Changing a minibinder against a CDI immunity protein

The target is a CDI immunity protein domain-containing protein from Gammaproteobacteria.

Target sequence: MRDEFNELGEPKNPEWVIKHCIYRIRTSRYFLAHVEHLIKEGEASGELDWSIHKWDESVGEDYEVEPYEGFMAYVGPGEHGFGFGDDKEFEAYCSETELNDYLLEAMEWYCKKNPEQVDEVEKLKLMLSPLSH

Starting binder: HRIVDALREFFRDAGTFQDYKDAFNRFLQDFLDQTGDFKKASDLIAIFRRVLKEAKEQGRTPAEFQEAFLEAVAQ

This is the structural model for those sequences.
Amino acid sequence: MRDEFNELGEPKNPEWVIKHCIYRIRTSRYFLAHVEHLIKEGEASGELDWSIHKWDESVGEDYEVEPYEGFMAYVGPGEHGFGFGDDKEFEAYCSETELNDYLLEAMEWYCKKNPEQVDEVEKLKLMLSPLSH
Amino acid sequence: HRIVDALREFFRDAGTFQDYKDAFNRFLQDFLDQTGDFKKASDLIAIFRRVLKEAKEQGRTPAEFQEAFLEAVAQ
Repeated sequence: MRDEFNELGEPKNPEWVIKHCIYRIRTSRYFLAHVEHLIKEGEASGELDWSIHKWDESVGEDYEVEPYEGFMAYVGPGEHGFGFGDDKEFEAYCSETELNDYLLEAMEWYCKKNPEQVDEVEKLKLMLSPLSH
Repeated sequence: HRIVDALREFFRDAGTFQDYKDAFNRFLQDFLDQTGDFKKASDLIAIFRRVLKEAKEQGRTPAEFQEAFLEAVAQ
């Protein structure tokens, strides 16, 4: 894991932050629920240490960020694993299209691991398609 | 106040800000296992983050943070 993140660069690298959040979703026992909630409500969370948010005013206040298009990925203090100060937290941004691509890849991976869930995954993919375009 | 009572139980042995963060994450896992209510979990996370930030800015103790957090949850 540390070597993988080193290839992506420093913790300030936007791709690292986004991929870490996708990794947390992929390894969660709530994978399908996170994907569904992200599609329907624009949010994936359930722990203090990471989250993904579509913009709204409370997100702007809670994370002290200016309005943005697409989605923000967040990784909290002490969870980045690189030995930087405990107070550092990281944020990065991606478009809706970029997020949808990450989710599709994760869902394909999930189907390989859980072939009995194909029907449920296909339902989620259909919901994602209208949001993409 | 079932959520407040549960949080008090998870917080019983917490003494540091890190202890409260760890206990809250354990509470969230139990809460999601029992309810599947991701919207409520997200709301509780937002409250925790806000109250913690205020507590650190004002130099409050972990115990003062706990009381402020539980009060905010109860509302």

Every structure and binding effect here is computed rather than measured.

Q: Would E to A at binder position 71, which has no steady target contact, make any difference to binding?

A: Essentially none is predicted. Alanine makes no steady contact either, and the starting design remains the incumbent.

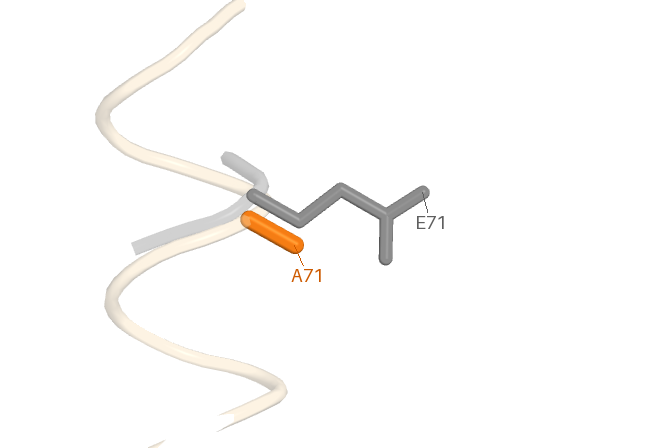
E to A at position 71, with the old side chain gray and the new orange; target residues, blue elsewhere, are too distant to appear. These views use one predicted model apiece and draw its polar contacts as dashes; some don't hold up in repeat predictions, and the text doesn't count them.

Q: Do F to L at position 24 and A to E at 46 improve or worsen binding? F24 rests against target L48, and A46 grazes target D62.

A: They worsen predicted binding greatly. Leucine still meets target L48, but glutamate sits against the negative D62. Charge repulsion and the lost ring may both contribute.

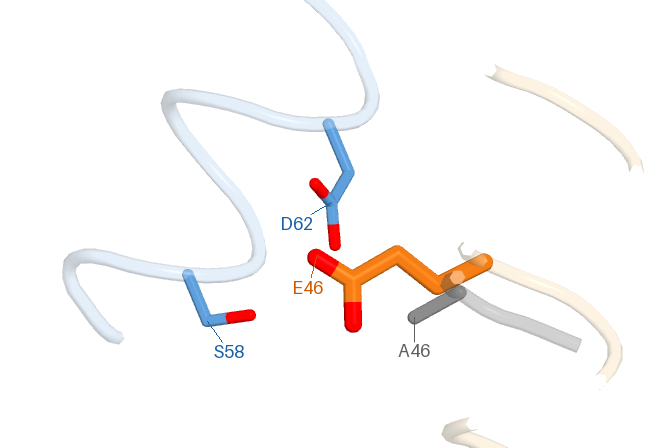
A to E at position 46, beside target S58 and D62.

Q: Would Q to E at position 29, F to G at 38 and S to F at 42 hurt? Q29 hydrogen-bonds to target R29 and Y30, F38 nestles against target Y30, A33, H34 and H37, and S42 hydrogen-bonds to target E43.

A: Yes, they are predicted to hurt badly. No reliable bound arrangement emerges. Losing the ring at 38 is a plausible cause, though nothing isolates it.

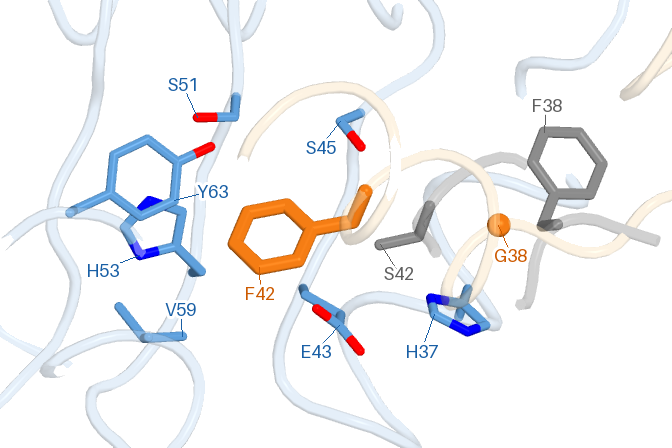
S to F at position 42 and F to G at 38, with target residues including H37, E43 and S45.

Q: Is my colleague right that A to P at position 41, which has no steady target contact, weakens binding?

A: Yes, according to the prediction. Proline adds no contact, and binder Q29 loses its backbone hydrogen bond to target Y30. Proline may distort the binder's third helix.

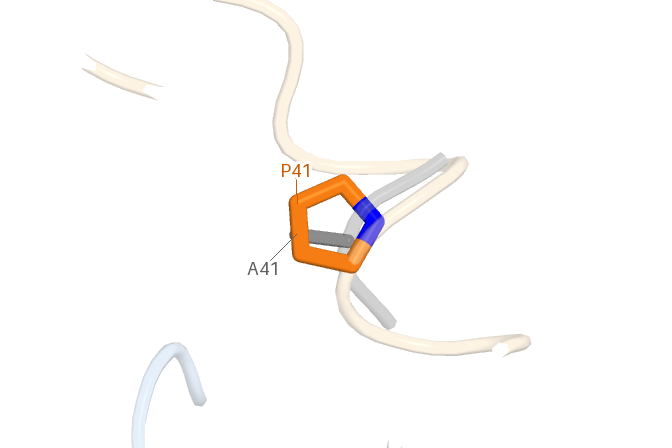
A to P at position 41, with no target residue near enough to draw.

Q: Would Q to R at position 29 and A to P at 46 alter binding? Q29 hydrogen-bonds to target R29 and Y30, while A46 brushes target D62.

A: Yes, predicted binding is weaker. Arginine keeps the backbone bond but brings positive charge near target R29. Proline meets target D62, and binder R49 gains target Y74. Repulsion or helix strain could outweigh those gains.

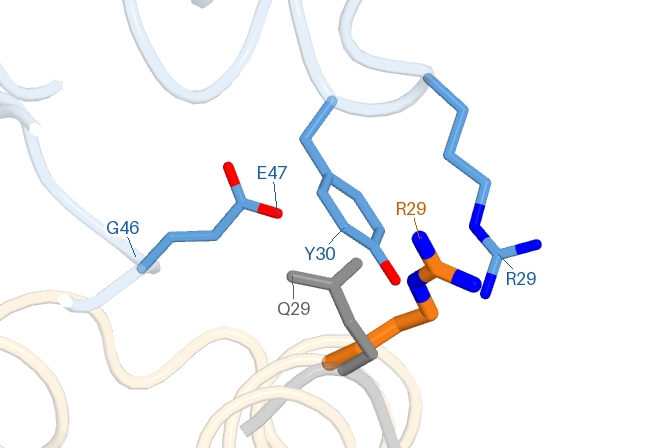
Q to R at position 29, near target R29, Y30 and E47.

Q: Does R to V at position 49 improve or worsen binding? R49 hydrogen-bonds to the backbone of target D62 and lies against Y63.

A: It worsens predicted binding sharply. Valine only skims target L48, D62 and Y74. It cannot make arginine's hydrogen bond and is probably too short to pack well here.

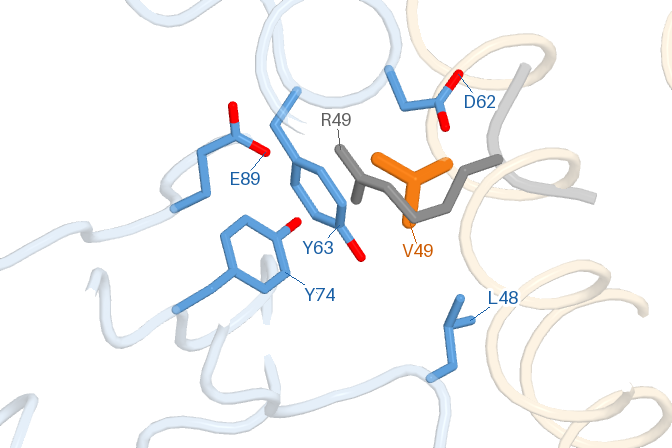
R to V at position 49, with target L48, D62, Y63 and Y74.

Q: Would S to I at position 42 and I to L at 45 hurt? S42 hydrogen-bonds to target E43, and I45 touches target G46 and E47.

A: No, they should help, and this variant becomes the incumbent. Binder I42 covers target E43, A44 and S45, while L45 spans target S45 through L48. Broader packing along this loop probably repays the lost hydrogen bonding.

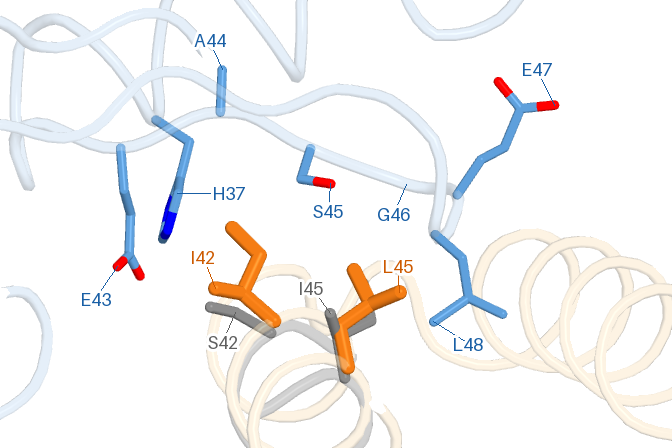
S to I at position 42 and I to L at 45, along target E43 through L48.

Q: My colleague expects poorer binding from L to E at position 28, L to Y at 32 and K to M at 53. L28 grazes target G46 and E47, L32 touches target Y30, and K53 forms a salt bridge with target E64. Do you agree?

A: Yes, predicted binding is far poorer, with no dependable placement. Methionine cannot keep the salt bridge, and glutamate may repel target E47.

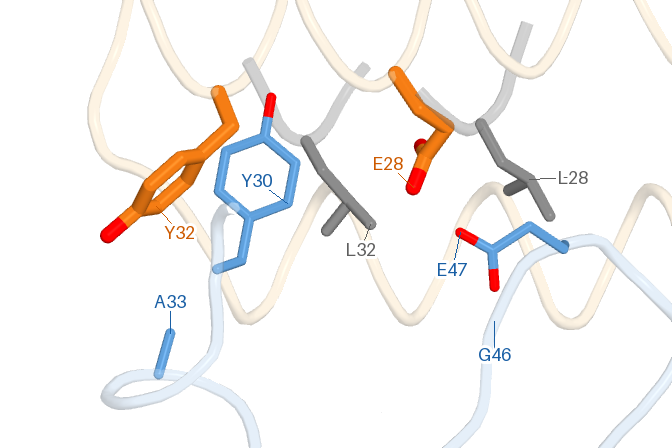
L to E at position 28 and L to Y at 32, near target Y30, G46 and E47.

Q: Would Q to H at position 29 affect binding? In the incumbent, its backbone hydrogen-bonds to target Y30.

A: Yes, predicted binding is stronger, making this the incumbent. Histidine keeps that bond and adds packing and a hydrogen bond with target E47, which may explain the gain. Binder R49 also picks up target Y74.

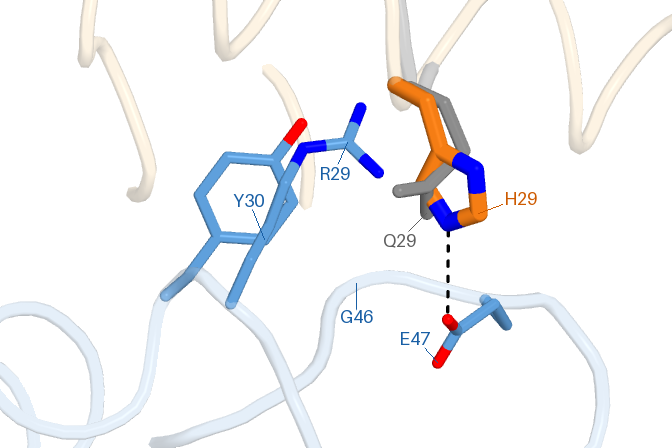
Q to H at position 29, beside target R29, Y30 and E47.

Q: Does F to H at position 38 improve or worsen binding? F38 sits against target Y30, A33, H34 and H37.

A: It worsens predicted binding severely, leaving the binder's placement uncertain. Histidine is smaller and more polar, so this patch seems to need a larger nonpolar ring.

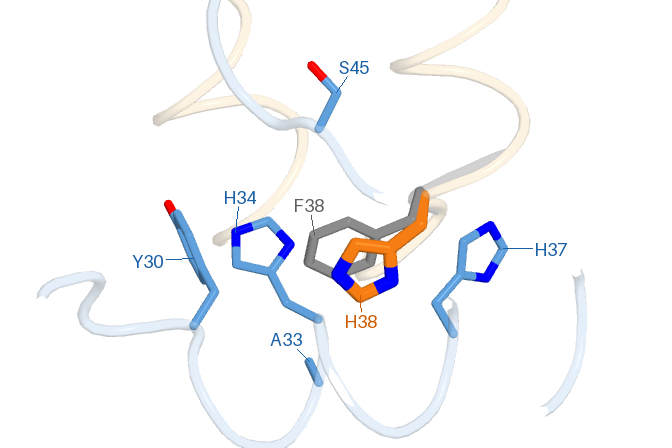
F to H at position 38, overlaid on the earlier pose with target Y30, A33, H34 and H37.

Q: Would K to F at position 21, D to S at 33 and K to L at 53 hurt? K21 touches target L48, D33 engages target R29 and Y30, and K53 pairs with target E64.

A: Yes, a large loss is predicted, and no convincing complex forms. Removing two salt bridges together may be responsible.

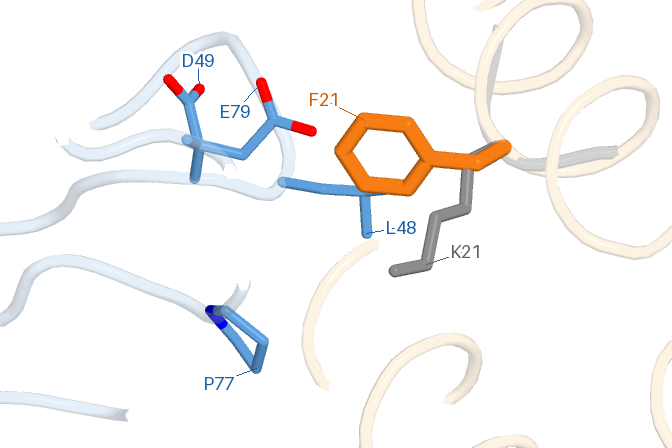
K to F at position 21, overlaid on the earlier pose near target L48, D49 and E79.

Q: Is my colleague right that R to V at position 49 weakens this incumbent, where R49 lies against target Y63 and Y74?

A: Yes, predicted binding is far weaker, this time without a trustworthy placement. The same result in two backgrounds suggests that arginine's reach or charge matters.

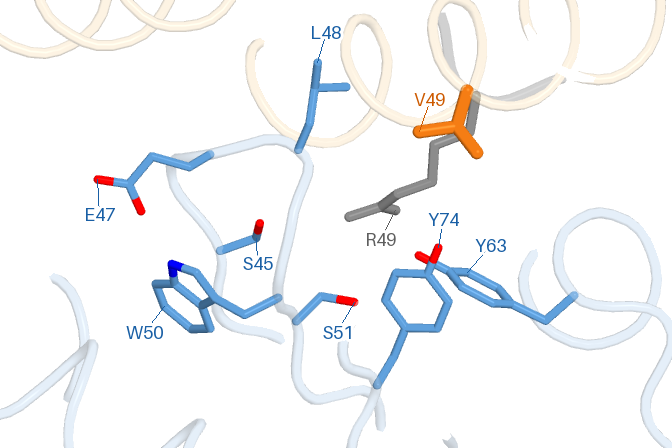
R to V at position 49, overlaid on the earlier pose near target L48, Y63 and Y74.

Q: Would H to G at position 29, D to S at 30 and L to I at 45 alter binding? H29 bonds to target Y30 and E47, D30 has no steady contact, and L45 touches target E47 and L48.

A: Yes, predicted binding strengthens, and this variant becomes the incumbent. Glycine keeps only the backbone bond to target Y30, while I45 adds target G46. Binder L28 regains target E47, and D33 regains its backbone bond to target Y30. The helices may seat better, though no single change can take credit.

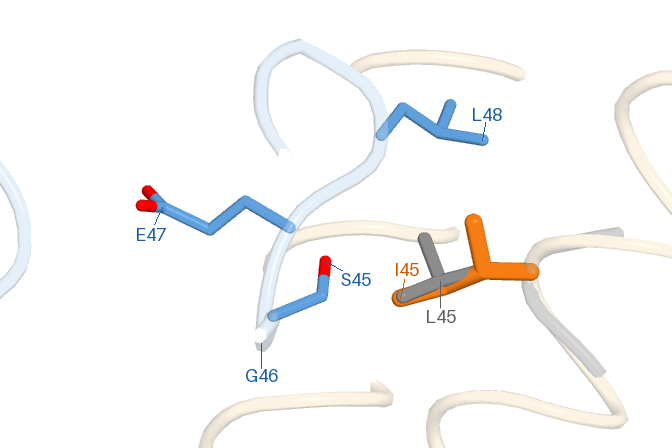
L to I at position 45, against target S45 through L48.

Q: Do K to Q at position 21 and L to F at 32 improve or worsen binding? The old residues touch target L48 and Y30, respectively.

A: They worsen predicted binding greatly. Both contacts survive, and F32 adds target G46, but binder L28, G29 and I45 each lose a contact. The bulkier ring may push its neighbors off the target, though losing lysine's charge could also matter.

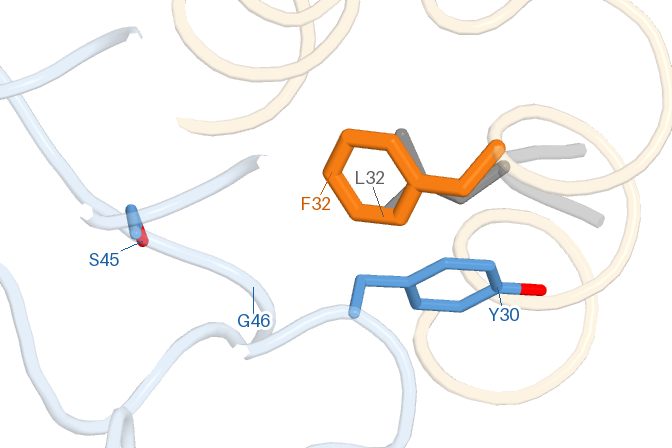
L to F at position 32, with target Y30, S45 and G46.

Q: Would F to Y at position 24, which rests on target L48, hurt?

A: Yes, it is predicted to hurt badly. The contacts are unchanged and do not explain it. Burying tyrosine's hydroxyl without a partner is one possibility.

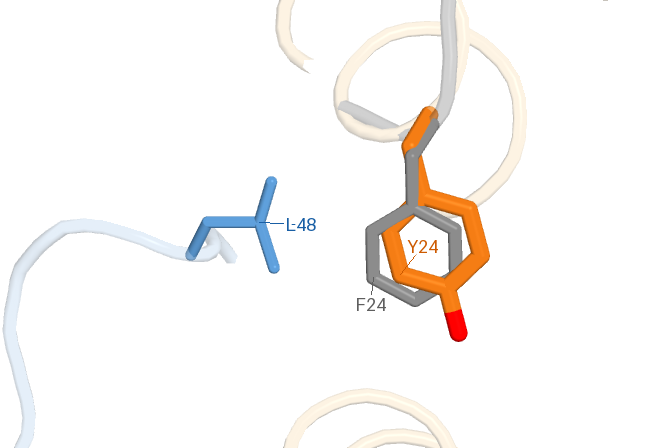
F to Y at position 24, beside target L48.

Q: My colleague thinks K to Q at position 21, D to H at 33 and R to Q at 49 weaken binding. K21 touches target L48, D33 engages target R29 and Y30, and R49 reaches target D62, Y63, Y74 and E89. Is that so?

A: Yes, predicted binding falls steeply, and the binder has no reliable position. Losing the salt bridges to target R29 and E89 probably contributes.

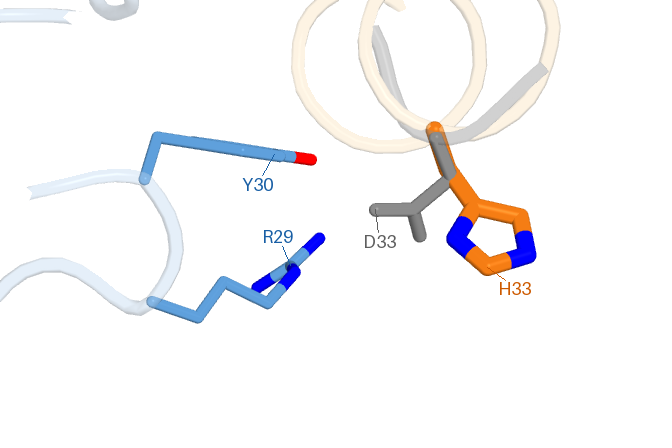
D to H at position 33, overlaid on the earlier pose with target R29 and Y30.

Q: Would G to I at position 29 and L to V at 32 affect binding? Both old residues contact target Y30, glycine through a backbone hydrogen bond.

A: Yes, predicted binding is much weaker. Isoleucine meets target E47 but loses that bond, and valine scarcely reaches Y30. Binder D33 and F38 also lose contacts with that tyrosine, suggesting that gains elsewhere cannot replace it.

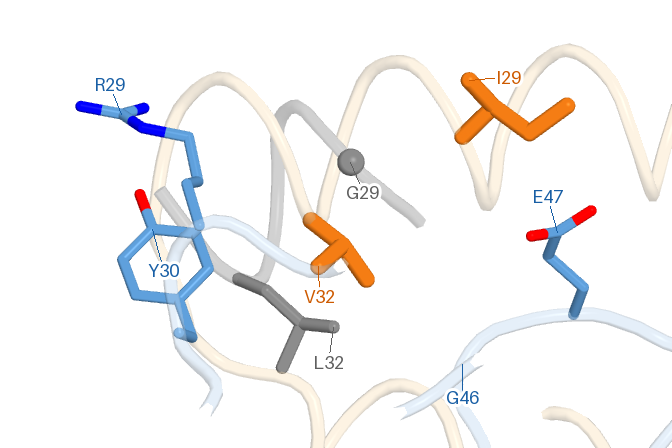
G to I at position 29 and L to V at 32, near target Y30, G46 and E47.

Q: Do G to F at position 29 and I to R at 45 improve or worsen binding? G29 bonds to target Y30, and I45 lies along target G46, E47 and L48.

A: They worsen predicted binding greatly. Phenylalanine touches target Y30, and arginine hydrogen-bonds to target Y63 and the backbone of E47, L48 and W50. However, position 29 loses its backbone bond, and binder L28 leaves target E47. Crowding or a buried charge may cost more than the new bonds return.

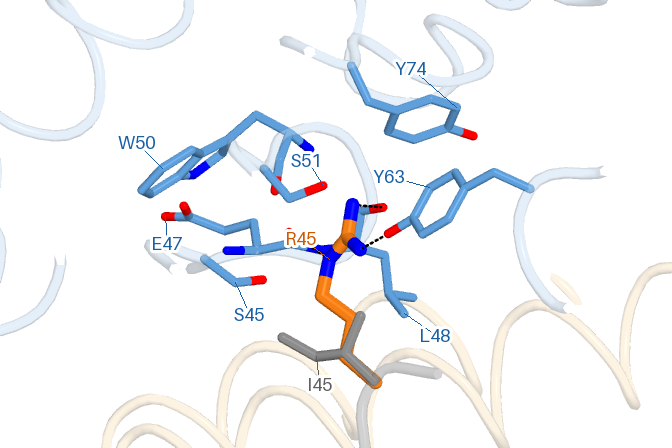
I to R at position 45, with target E47, L48, W50 and Y63.

The best design carries Q to G at position 29, D to S at 30 and S to I at 42, with position 45 back at isoleucine. It is predicted to bind far better than the start, through a confidently modelled interface.

Final binder: HRIVDALREFFRDAGTFQDYKDAFNRFLGSFLDQTGDFKKAIDLIAIFRRVLKEAKEQGRTPAEFQEAFLEAVAQ

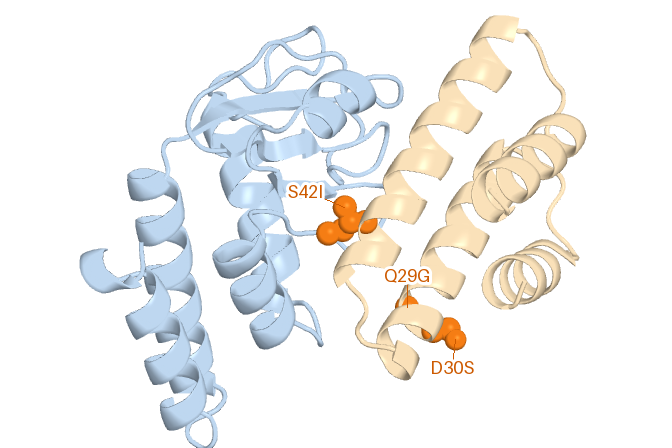
The final complex, with the target pale blue, the binder pale orange and side chains that differ from the start as orange spheres.

The predictions favor nonpolar packing from the binder's second and third helices along the target's E43 to L48 loop. Binder F24 and F48 meet target L48, helped by K21 and a hydrogen bond from N25, while L28, I42 and I45 line the loop. Around target Y30, they favor leucine at 32, phenylalanine at 38 and a residue at 29 that preserves the backbone hydrogen bond, such as glycine or histidine.

They also favor complementary charges: binder D33 with target R29, binder K53 with target E64, and the long binder R49 reaching target D62, Y63, Y74 and E89. Single changes argue against more polar rings at 24 and 38, proline at 41 and valine at 49. Combined changes warn, less conclusively, against pairing like charges, resizing L32, or putting bulky nonpolar groups at 29 or arginine at 45.